The binder covers a mixed surface on a DUF4325 domain-containing protein from Burkholderiales: a strand near the N-terminus, whose backbone offers hydrogen bonds, and neighbouring helices bearing leucines and lysines. The binder is a nanobody that meets this surface mainly through its CDR2 and CDR3 loops. Every structure and outcome here is a prediction, with no measured affinity behind it.

Target sequence: MSQTVIDFGKLEGPVFTGRPRGEQLRTKLGVDALDESDQVVEVKIPDTTYSVSSSFVLGLFGKSVVHAGSKQAFYEKFHFQTSQLFRDVVDTCVTRALQNKTLFDH

Starting nanobody: QVQLQESGGGLVQAGGSLRVSCAASGRAVDDYVIAWFRQAPGKEREFLAAMNLGILEIYGDSVRGRFTISRDYAKNSVDLQLDGLRPEDTAVYYCAAAGRLNPKNMEAAVDYWGQGTQVTVSS

Co-folded model of the target and the binder:
């Protein structure tokens, strides 16, 4: 059984904002490679996190949403273990990414 | 160029635990995706787990919740905790470093191999 875990609790700082910061983290973690794989990814956002903006989530996972092609397919691959508040932030990101896929075009 | 140094192997009774550590000389371990593999005599090398940035963890199909990868900042190492060891876990355990993640085939992405540390589990 293969599994991948991304744990925000191991990132510096309790505040995660900015699309460029999300994009930088995406590149360093290799999330593009995860998108191309059959891996199911568990994403942990712990209680100690004060803030995660939809722009940060868009930078980190927005291309993954577009790659998945639907909200359902995205969440079947990326399992968020977080509060409803932060799940709503992710939902906002997912909706935005699917409504305007040109955000990730060249 | 990086040299990888494994430590923590040894002889342990079945049901026991060991912690193997991987340190890099000349570079920080966080410059690489650090992976653990093992190879028993007469068997293919198998992927166990990998860590990127101390944040992302990948576990291979052979790991069944008994092995945990972690970043040890005090030792500047990437460790693999081996719990519930069985005689069939007897193998040479290798640390490896890759410049990038390859979740489909971590072995293909490896740039540098350690020399390995022996883990022997007695019945």
């Amino acid at each position: 059984m293969s599994q991948t875990v991304i744990d925000f609790g191991k990132l510096e700082g309790p505040v995660f904002t900015g699309r460029p910061r999300g994009e930088q983290l995406r590149t360093k973690l290799g999330v593009d490679a995860l998108d191309e794989s059959d891996q199911v990814v568990e994403v942990k956002i712990p209680d100690t996190t004060y803030s995660v903006s939809s722009s940060f989530v868009l930078g980190l996972f927005g291309k993954s949403v577009v790659h998945a092609g639907s909200k359902q397919a995205f969440y079947e691959k990326f399992h968020f273990q977080t509060s409803q508040l932060f799940r709503d932030v992710v939902d906002t990101c997912v909706t935005r990414a699917l409504q305007n896929k040109t955000l990730f075009d060249h | 160029q990086v040299q990888l140094q494994e430590s923590g192997g040894g002889l342990v009774q079945a049901g026991g635990s060991l912690r193997v550590s991987c340190a890099a000389s000349g570079r920080a371990v966080d410059d690489y995706v650090i992976a653990w593999f093992r190879q028993a005599p007469g068997k293919e090398r198998e992927f166990l787990a990998a860590m990127n940035l101390g944040i992302l963890e990948i576990y291979g199909d052979s790991v069944r919740g008994r092995f945990t990868i972690s970043r040890d900042y005090a030792k500047n190492s990437v460790d693999l905790q081996l719990d519930g060891l069985r005689p069939e876990d007897t193998a040479v355990y290798y640390c490896a470093a890759a410049g990038r993640l390859n979740p489909k085939n971590m072995e293909a992405a490896v740039d540098y191999w350690g020399q390995g540390t022996q883990v022997t589990v007695s019945s």

Numbering runs sequentially along each chain, without an antibody scheme. All substitutions are in the binder, and each mutant is compared with the baseline, the best design so far.

## Mutant 1

Q: Binder Ile55 pairs its backbone with target Asp7 and rests against Lys10 and Leu11, while binder Pro103 lies on target Ala33, Leu34 and Ser37. Would the nanobody bind better or worse after p.Ile55Trp and p.Pro103Leu?

A: Far worse, by prediction. No reliable pose emerges. Tryptophan may be too bulky here, or CDR3 may need proline's stiffness.

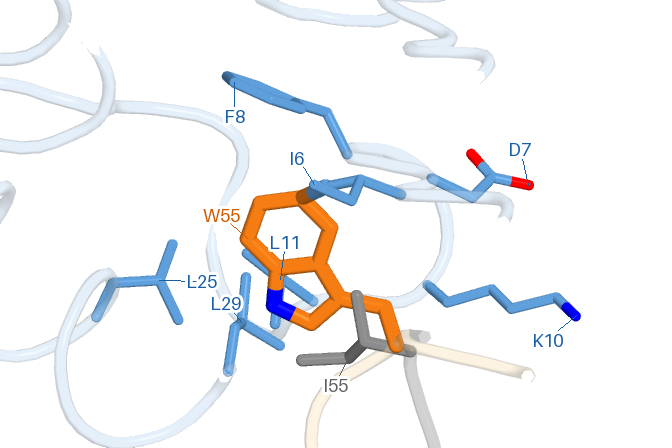
Close-up of p.Ile55Trp near target Asp7, Lys10 and Leu11, with the old side chain gray, the new one orange and target residues blue. Dashes in these pictures mark polar contacts in a single prediction; the text counts only contacts that most of the models share.

## Mutant 2

Q: Consider p.Asn52Ala and p.Ile55Val. Binder Asn52 hydrogen-bonds to the backbone of target Lys28 and Leu29, and binder Ile55 sits against target Lys10 and Leu11. Does the pair raise, lower or preserve binding?

A: It lowers predicted binding sharply, and the nanobody cannot be placed with confidence. Alanine has no side-chain hydrogen bonds to offer and valine is shorter than isoleucine, so either could contribute.

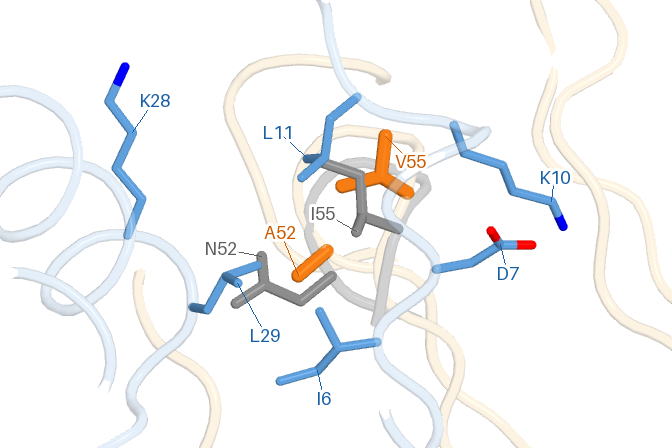
p.Asn52Ala and p.Ile55Val beside target Lys10, Leu11, Lys28 and Leu29.

## Mutant 3

Q: Binder Asn52 bonds to the target backbone at Lys28 and Leu29, whereas Val110 in CDR3 makes no lasting contact. Briefly, what do p.Asn52Lys and p.Val110Ala do to binding?

A: They are predicted to improve it, and both enter the baseline. Lys52 lies against target Leu29, plausibly using its long hydrocarbon stem. Binder Arg64 gains contact with target Gln3, and binder Leu101 with target Ala33, while binder Leu56 loosens from target Thr4 and Leu29. Its location makes Lys52 the likelier cause, though it is not tested alone.

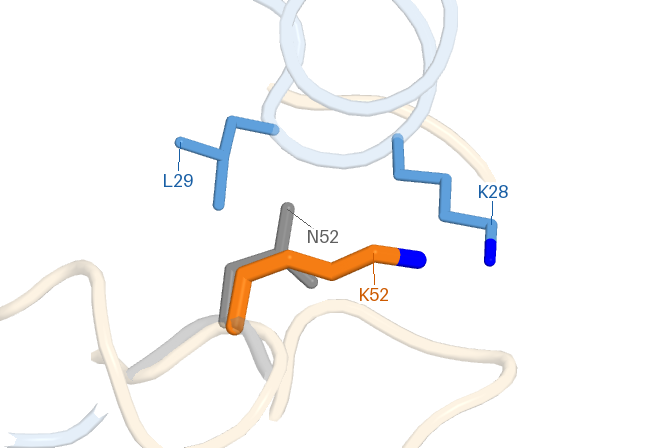
p.Asn52Lys beside target Lys28 and Leu29.

## Mutant 4

Q: Binder Leu56 now only grazes the target strand, Leu29 and Leu34. Binder Lys104 bonds to the backbone of target Glu36 and touches Ser37. Are p.Leu56Tyr and p.Lys104Tyr likely to strengthen binding?

A: No, they are expected to weaken it greatly. The model finds no dependable pose. A ring may crowd position 56, and replacing Lys104 removes a positive charge near an acidic target residue.

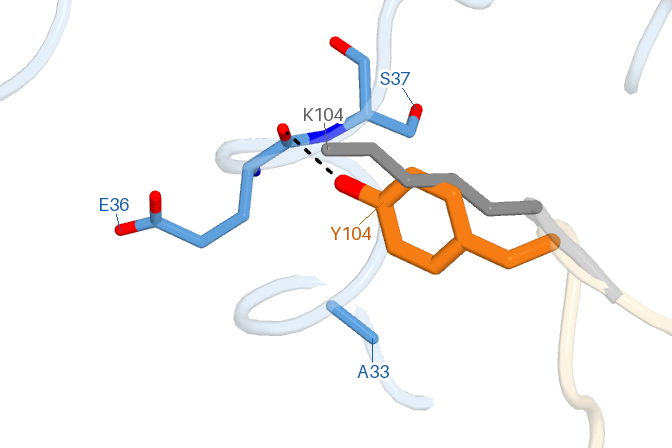
p.Lys104Tyr near target Ala33, Glu36 and Ser37.

## Mutant 5

Q: Binder Gly54 scarcely reaches target Lys10. Binder Glu57 forms a salt bridge with that lysine and a backbone hydrogen bond with target Val5. Would binding be better or worse after p.Gly54Ala and p.Glu57Gln?

A: Better, as modelled, and both are carried forward. Ala54 presses on target Lys10, and Gln57 keeps the backbone bond without the salt bridge. Binder Lys52 gains a bond to the backbone of target Lys28, while binder Leu53 leaves target Leu29. The added methyl may fill a gap, and an exposed salt bridge is often worth little.

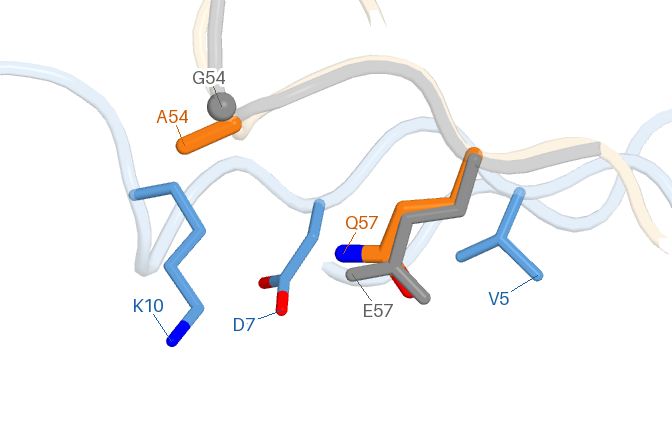
p.Gly54Ala and p.Glu57Gln with target Val5, Asp7 and Lys10.

## Mutant 6

Q: Consider p.Leu53Pro and p.Ile58Ser, which replace side chains resting on target Lys28 and Thr4, respectively. Do they raise, lower or preserve binding?

A: They lower computed binding steeply, leaving no trustworthy pose. Proline may distort CDR2, and serine gives up most of isoleucine's nonpolar surface.

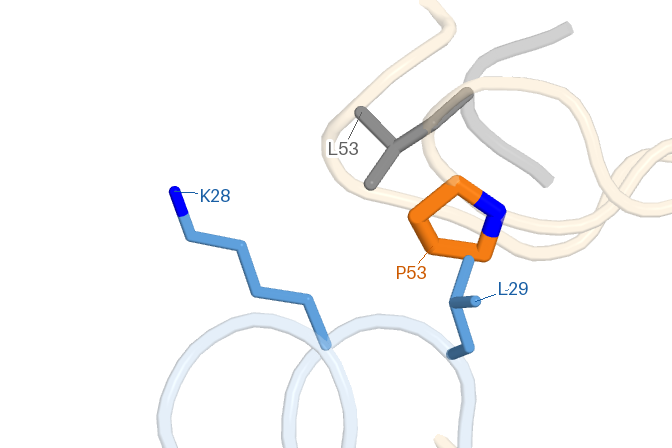
p.Leu53Pro laid onto the baseline's pose, beside target Lys28 and Leu29.

## Mutant 7

Q: Binder Leu53 touches target Lys28, and binder Ile55 bonds to target Asp7 while nestling among Lys10, Leu11 and Leu29. In brief, how do p.Leu53Met and p.Ile55Val affect binding?

A: They improve it in the prediction, and both join the baseline. Met53 and Val55 keep the same partners, so the contacts do not explain the gain. Valine's acceptability here suggests that p.Asn52Ala is the greater problem in mutant 2.

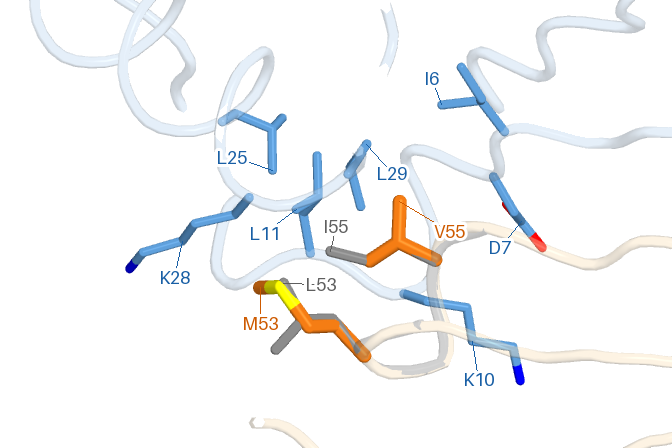
p.Leu53Met and p.Ile55Val among target Lys10, Leu11, Lys28 and Leu29.

## Mutant 8

Q: Binder Lys52 bonds to the backbone of target Lys28 and leans on Leu29, while binder Val55 pairs with the backbone of target Asp7. Are p.Lys52Glu and p.Val55Pro likely to strengthen binding?

A: No, predicted binding is far weaker, with no convincing pose. Glutamate cannot donate a hydrogen bond to a backbone carbonyl, and proline lacks the amide hydrogen used in strand pairing. Either could unseat CDR2.

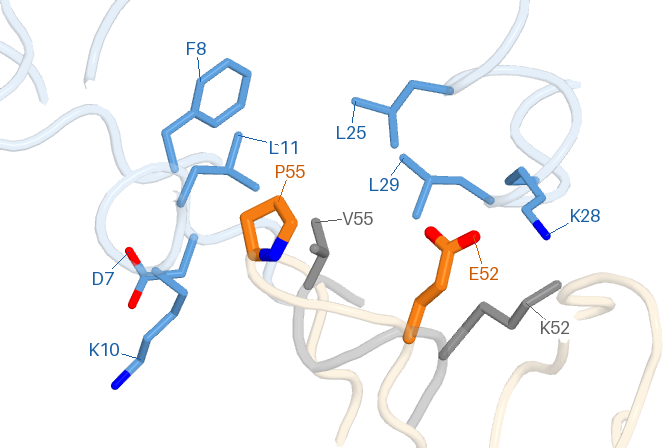
p.Lys52Glu and p.Val55Pro near target Asp7, Leu11, Lys28 and Leu29.

## Mutant 9

Q: Binder Ala54 touches target Lys10, and binder Gln57 pairs with target Val5. Would the nanobody bind better or worse after p.Ala54Gln and p.Gln57Gly?

A: Much worse, according to the model. Both contacts survive, so they leave the drop unexplained. Glycine may make the paired strand too flexible, or glutamine may fit position 54 poorly.

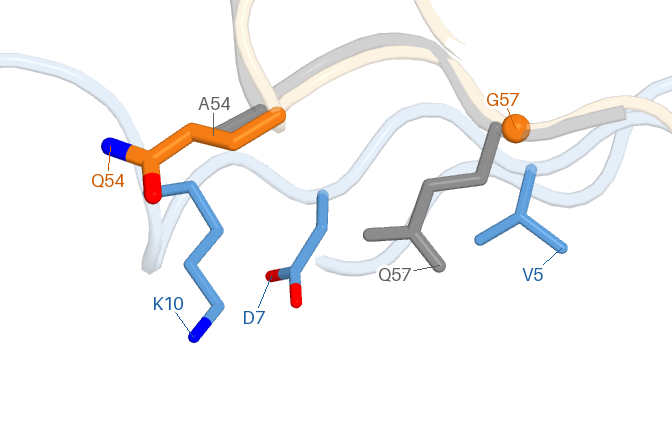
p.Ala54Gln and p.Gln57Gly with target Val5, Asp7 and Lys10.

## Mutant 10

Q: Consider p.Val55Asp and p.Leu56Gly. Binder Val55 sits among target Lys10, Leu11 and Leu29, and in this baseline binder Leu56 also meets Leu29. Is binding raised, lowered or preserved?

A: It is predicted to fall a long way. The nanobody adopts a different pose, with Asp55 touching and making a backbone hydrogen bond to target Thr92, and Gly56 holding nothing steadily. Losing both nonpolar side chains probably removes its grip on the leucine patch.

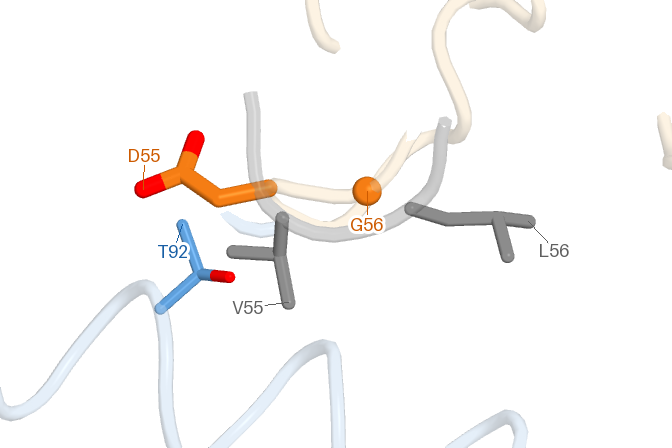
p.Val55Asp and p.Leu56Gly near target Thr92, with the old binder laid onto the new pose.

## Mutant 11

Q: Binder Leu56 contacts target Leu29, and binder Leu101 covers target Ala33 and Leu34. Briefly, what do p.Leu56Ala and p.Leu101Asn mean for binding?

A: They severely impair modelled binding, and the pose becomes uncertain. Shortening one leucine and making the other polar probably weakens hydrophobic contact in both loops at once.

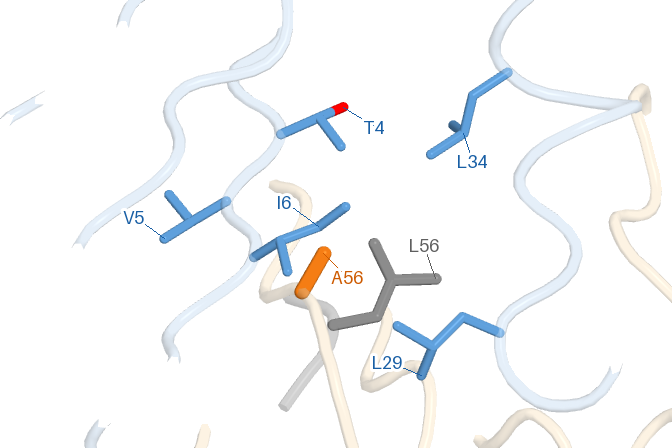
p.Leu56Ala laid onto the baseline's pose, near target Ile6, Leu29 and Leu34.

## Mutant 12

Q: At those same binder leucines, which face target Leu29, Ala33 and Leu34, are p.Leu56Pro and p.Leu101Glu likely to strengthen binding?

A: No, a large loss is predicted, again without a credible pose. Proline may kink the pairing strand, and glutamate would bring a charge onto a nonpolar surface.

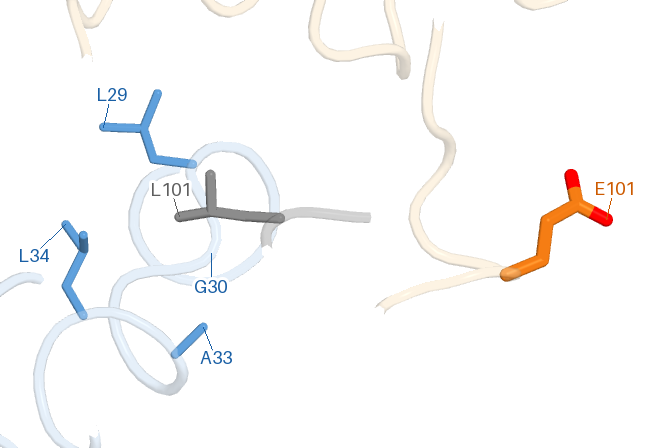
p.Leu101Glu laid onto the baseline's pose, near target Ala33 and Leu34.

## Mutant 13

Q: Binder Val55 and Gln57 pair with target Asp7 and Val5, and the valine also touches target Lys10, Leu11 and Leu29. Would binding be better or worse after the reversions p.Val55Ile and p.Gln57Glu?

A: Worse, the prediction says. Both positions keep their contacts, but binder Ala54 slips off target Lys10 and the original salt bridge does not return. The extra bulk or the charge may shift CDR2 subtly.

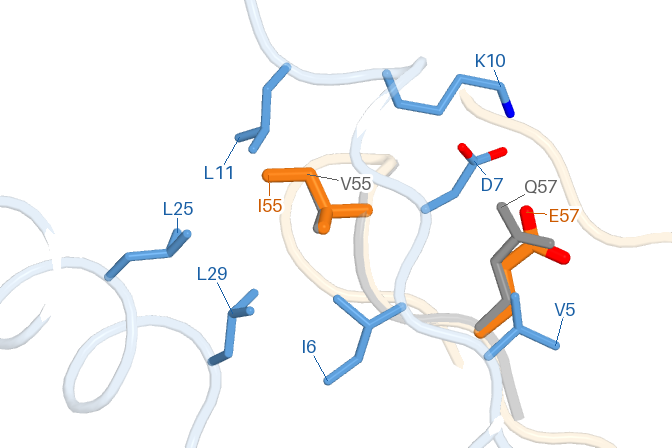
p.Val55Ile and p.Gln57Glu beside target Val5, Asp7, Lys10 and Leu11.

## Mutant 14

Q: Consider p.Leu56Met and p.Gln57Asn, where the leucine touches target Leu29 and the glutamine pairs with target Val5. Do they raise, lower or preserve binding?

A: They lower expected binding greatly. Met56 reaches target Thr4, Ile6 and Leu29, and Asn57 keeps the backbone bond. However, binder Lys52 loses its bond to target Lys28, and binder Ala54 parts from target Lys10. Methionine may displace the loop, or asparagine may suit a strand poorly.

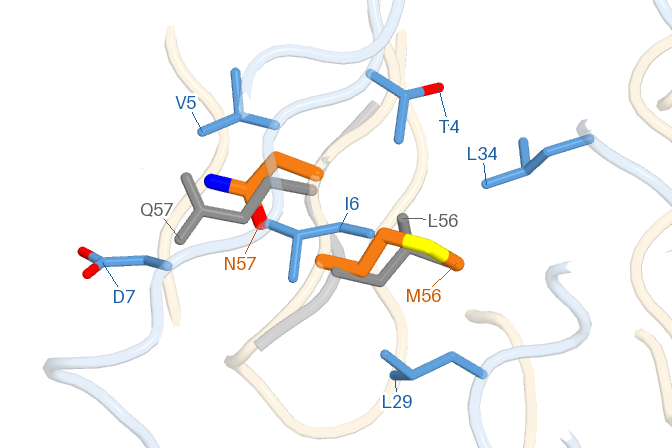
p.Leu56Met and p.Gln57Asn with target Thr4, Val5, Ile6 and Leu29.

## Mutant 15

Q: Binder Ala28 in CDR1 has no stable contact, while binder Lys52 holds target Lys28 and Leu29. In short, how do p.Ala28Ser and p.Lys52Ala affect binding?

A: They are computed to impair it badly. Ser28 remains unengaged, and Ala52 only brushes the lysine's former partners. Binder Met53 picks up target Leu25 and Leu29, while binder Ala54 loses target Lys10. The missing lysine side chain is the likeliest cause, consistent with alanine's showing in mutant 2.

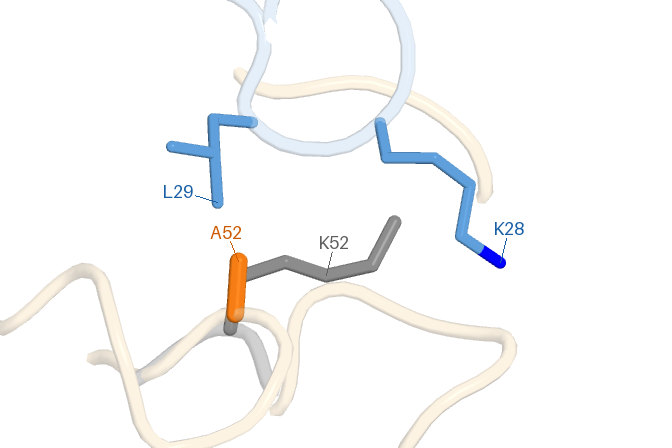
p.Lys52Ala beside target Lys28 and Leu29.

## Mutant 16

Q: Binder Gln57 pairs with target Val5, and binder Lys104 now only skims target Glu36 and Ser37. Are p.Gln57Thr and p.Lys104Asn likely to strengthen binding?

A: No, they are predicted to be about neutral, and the baseline stays. Thr57 keeps the backbone bond and Asn104 settles against target Ser37, though binder Ala54 loses target Lys10. Threonine is uncharged and favors strands, which may let it stand in for glutamine.

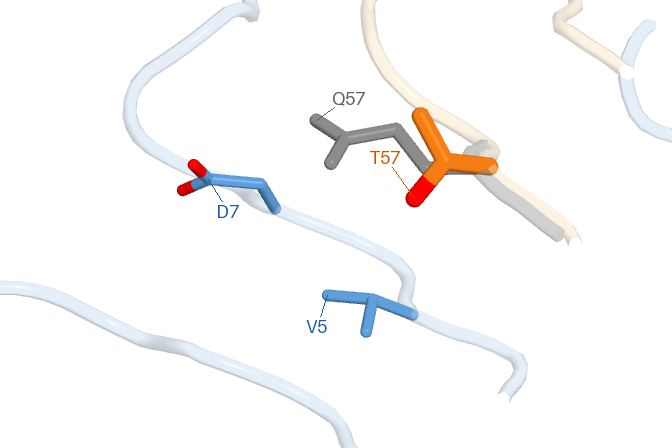
p.Gln57Thr next to target Val5 and Asp7.

## Mutant 17

Q: With binder Ala54 on target Lys10 and binder Gln57 paired to target Val5, would binding be better or worse after p.Ala54Gly and p.Gln57Glu?

A: Worse, as computed. Gly54 hardly meets Lys10, and Glu57 keeps the backbone bond without regaining its salt bridge. Undoing mutant 5 supports the value of that pair, but does not separate the methyl group from the charge.

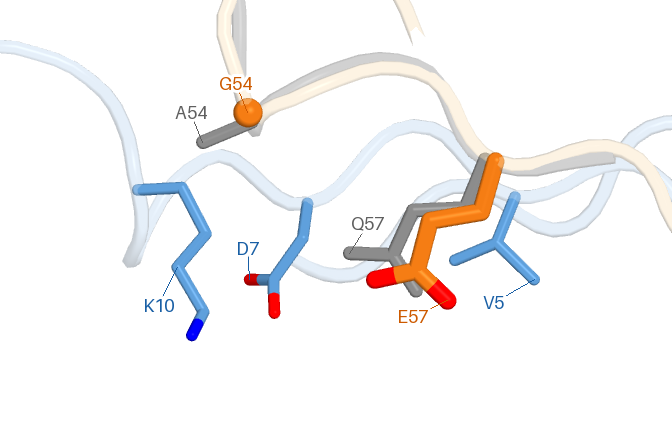
p.Ala54Gly and p.Gln57Glu with target Val5, Asp7 and Lys10.

## Mutant 18

Q: Consider p.Ala54Leu and p.Tyr59Asn. The alanine touches target Lys10, and the tyrosine pairs its backbone with target Gln3. Is binding raised, lowered or preserved?

A: Predicted binding is much lower. Both contacts persist, but binder Lys52 comes away from target Leu29. Leucine may crowd position 54, as glutamine might in mutant 9, or asparagine may support the strand less well than tyrosine.

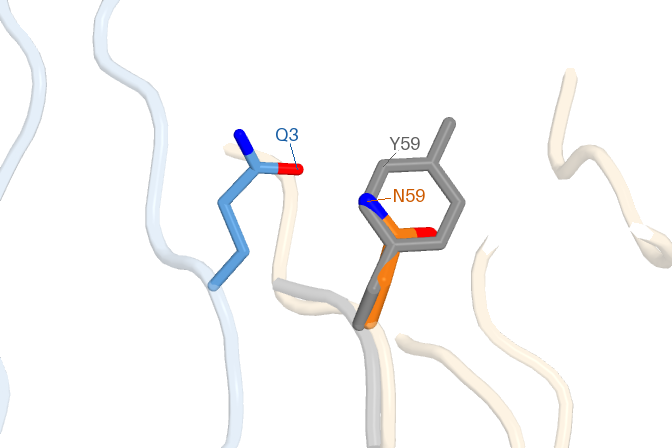
p.Tyr59Asn beside target Gln3.

## The resulting design

The best design is mutant 7, predicted to bind far better than the start, with a confidently modelled interface. It carries p.Asn52Lys, p.Leu53Met, p.Gly54Ala, p.Ile55Val, p.Glu57Gln and p.Val110Ala.

Final sequence: QVQLQESGGGLVQAGGSLRVSCAASGRAVDDYVIAWFRQAPGKEREFLAAMKMAVLQIYGDSVRGRFTISRDYAKNSVDLQLDGLRPEDTAVYYCAAAGRLNPKNMEAAADYWGQGTQVTVSS

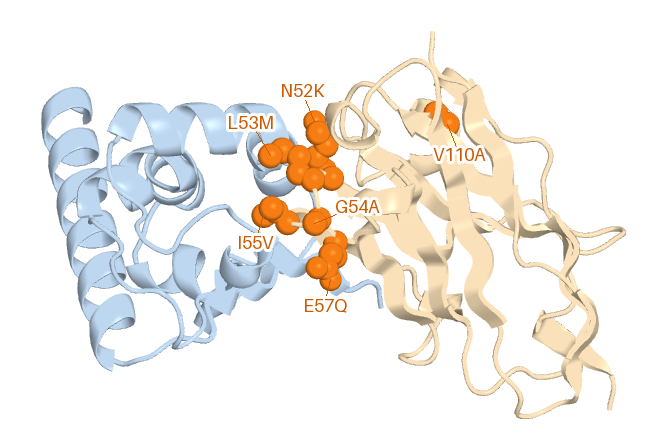
The whole final complex, with the target pale blue, the binder pale orange and the side chains that differ from the start as orange spheres.

The predictions favor a binder whose CDR2 pairs along the target strand, with the backbones of positions 55, 57 and 59 bonded to target Asp7, Val5 and Gln3. Binder Ile58 on target Thr4, and binder Asp61 on target Met1 and Ser2, extend that contact.

On the binder, they favor lysine at 52 to reach the helix backbone, methionine at 53, a small alanine at 54, valine and leucine at 55 and 56 against the target's leucines, and an uncharged, strand-compatible glutamine or threonine at 57. In CDR3, nonpolar Leu101 and Pro103 cover target Ala33 and Leu34.

They disfavor proline or glycine in this stretch of CDR2, alanine or glutamate at 52, larger residues at 54, aromatic rings at 55 or 56, asparagine at 57 or 59, and acidic or small polar groups on the hydrophobic contacts. Because the substitutions come in pairs, each of these single-position preferences remains an inference.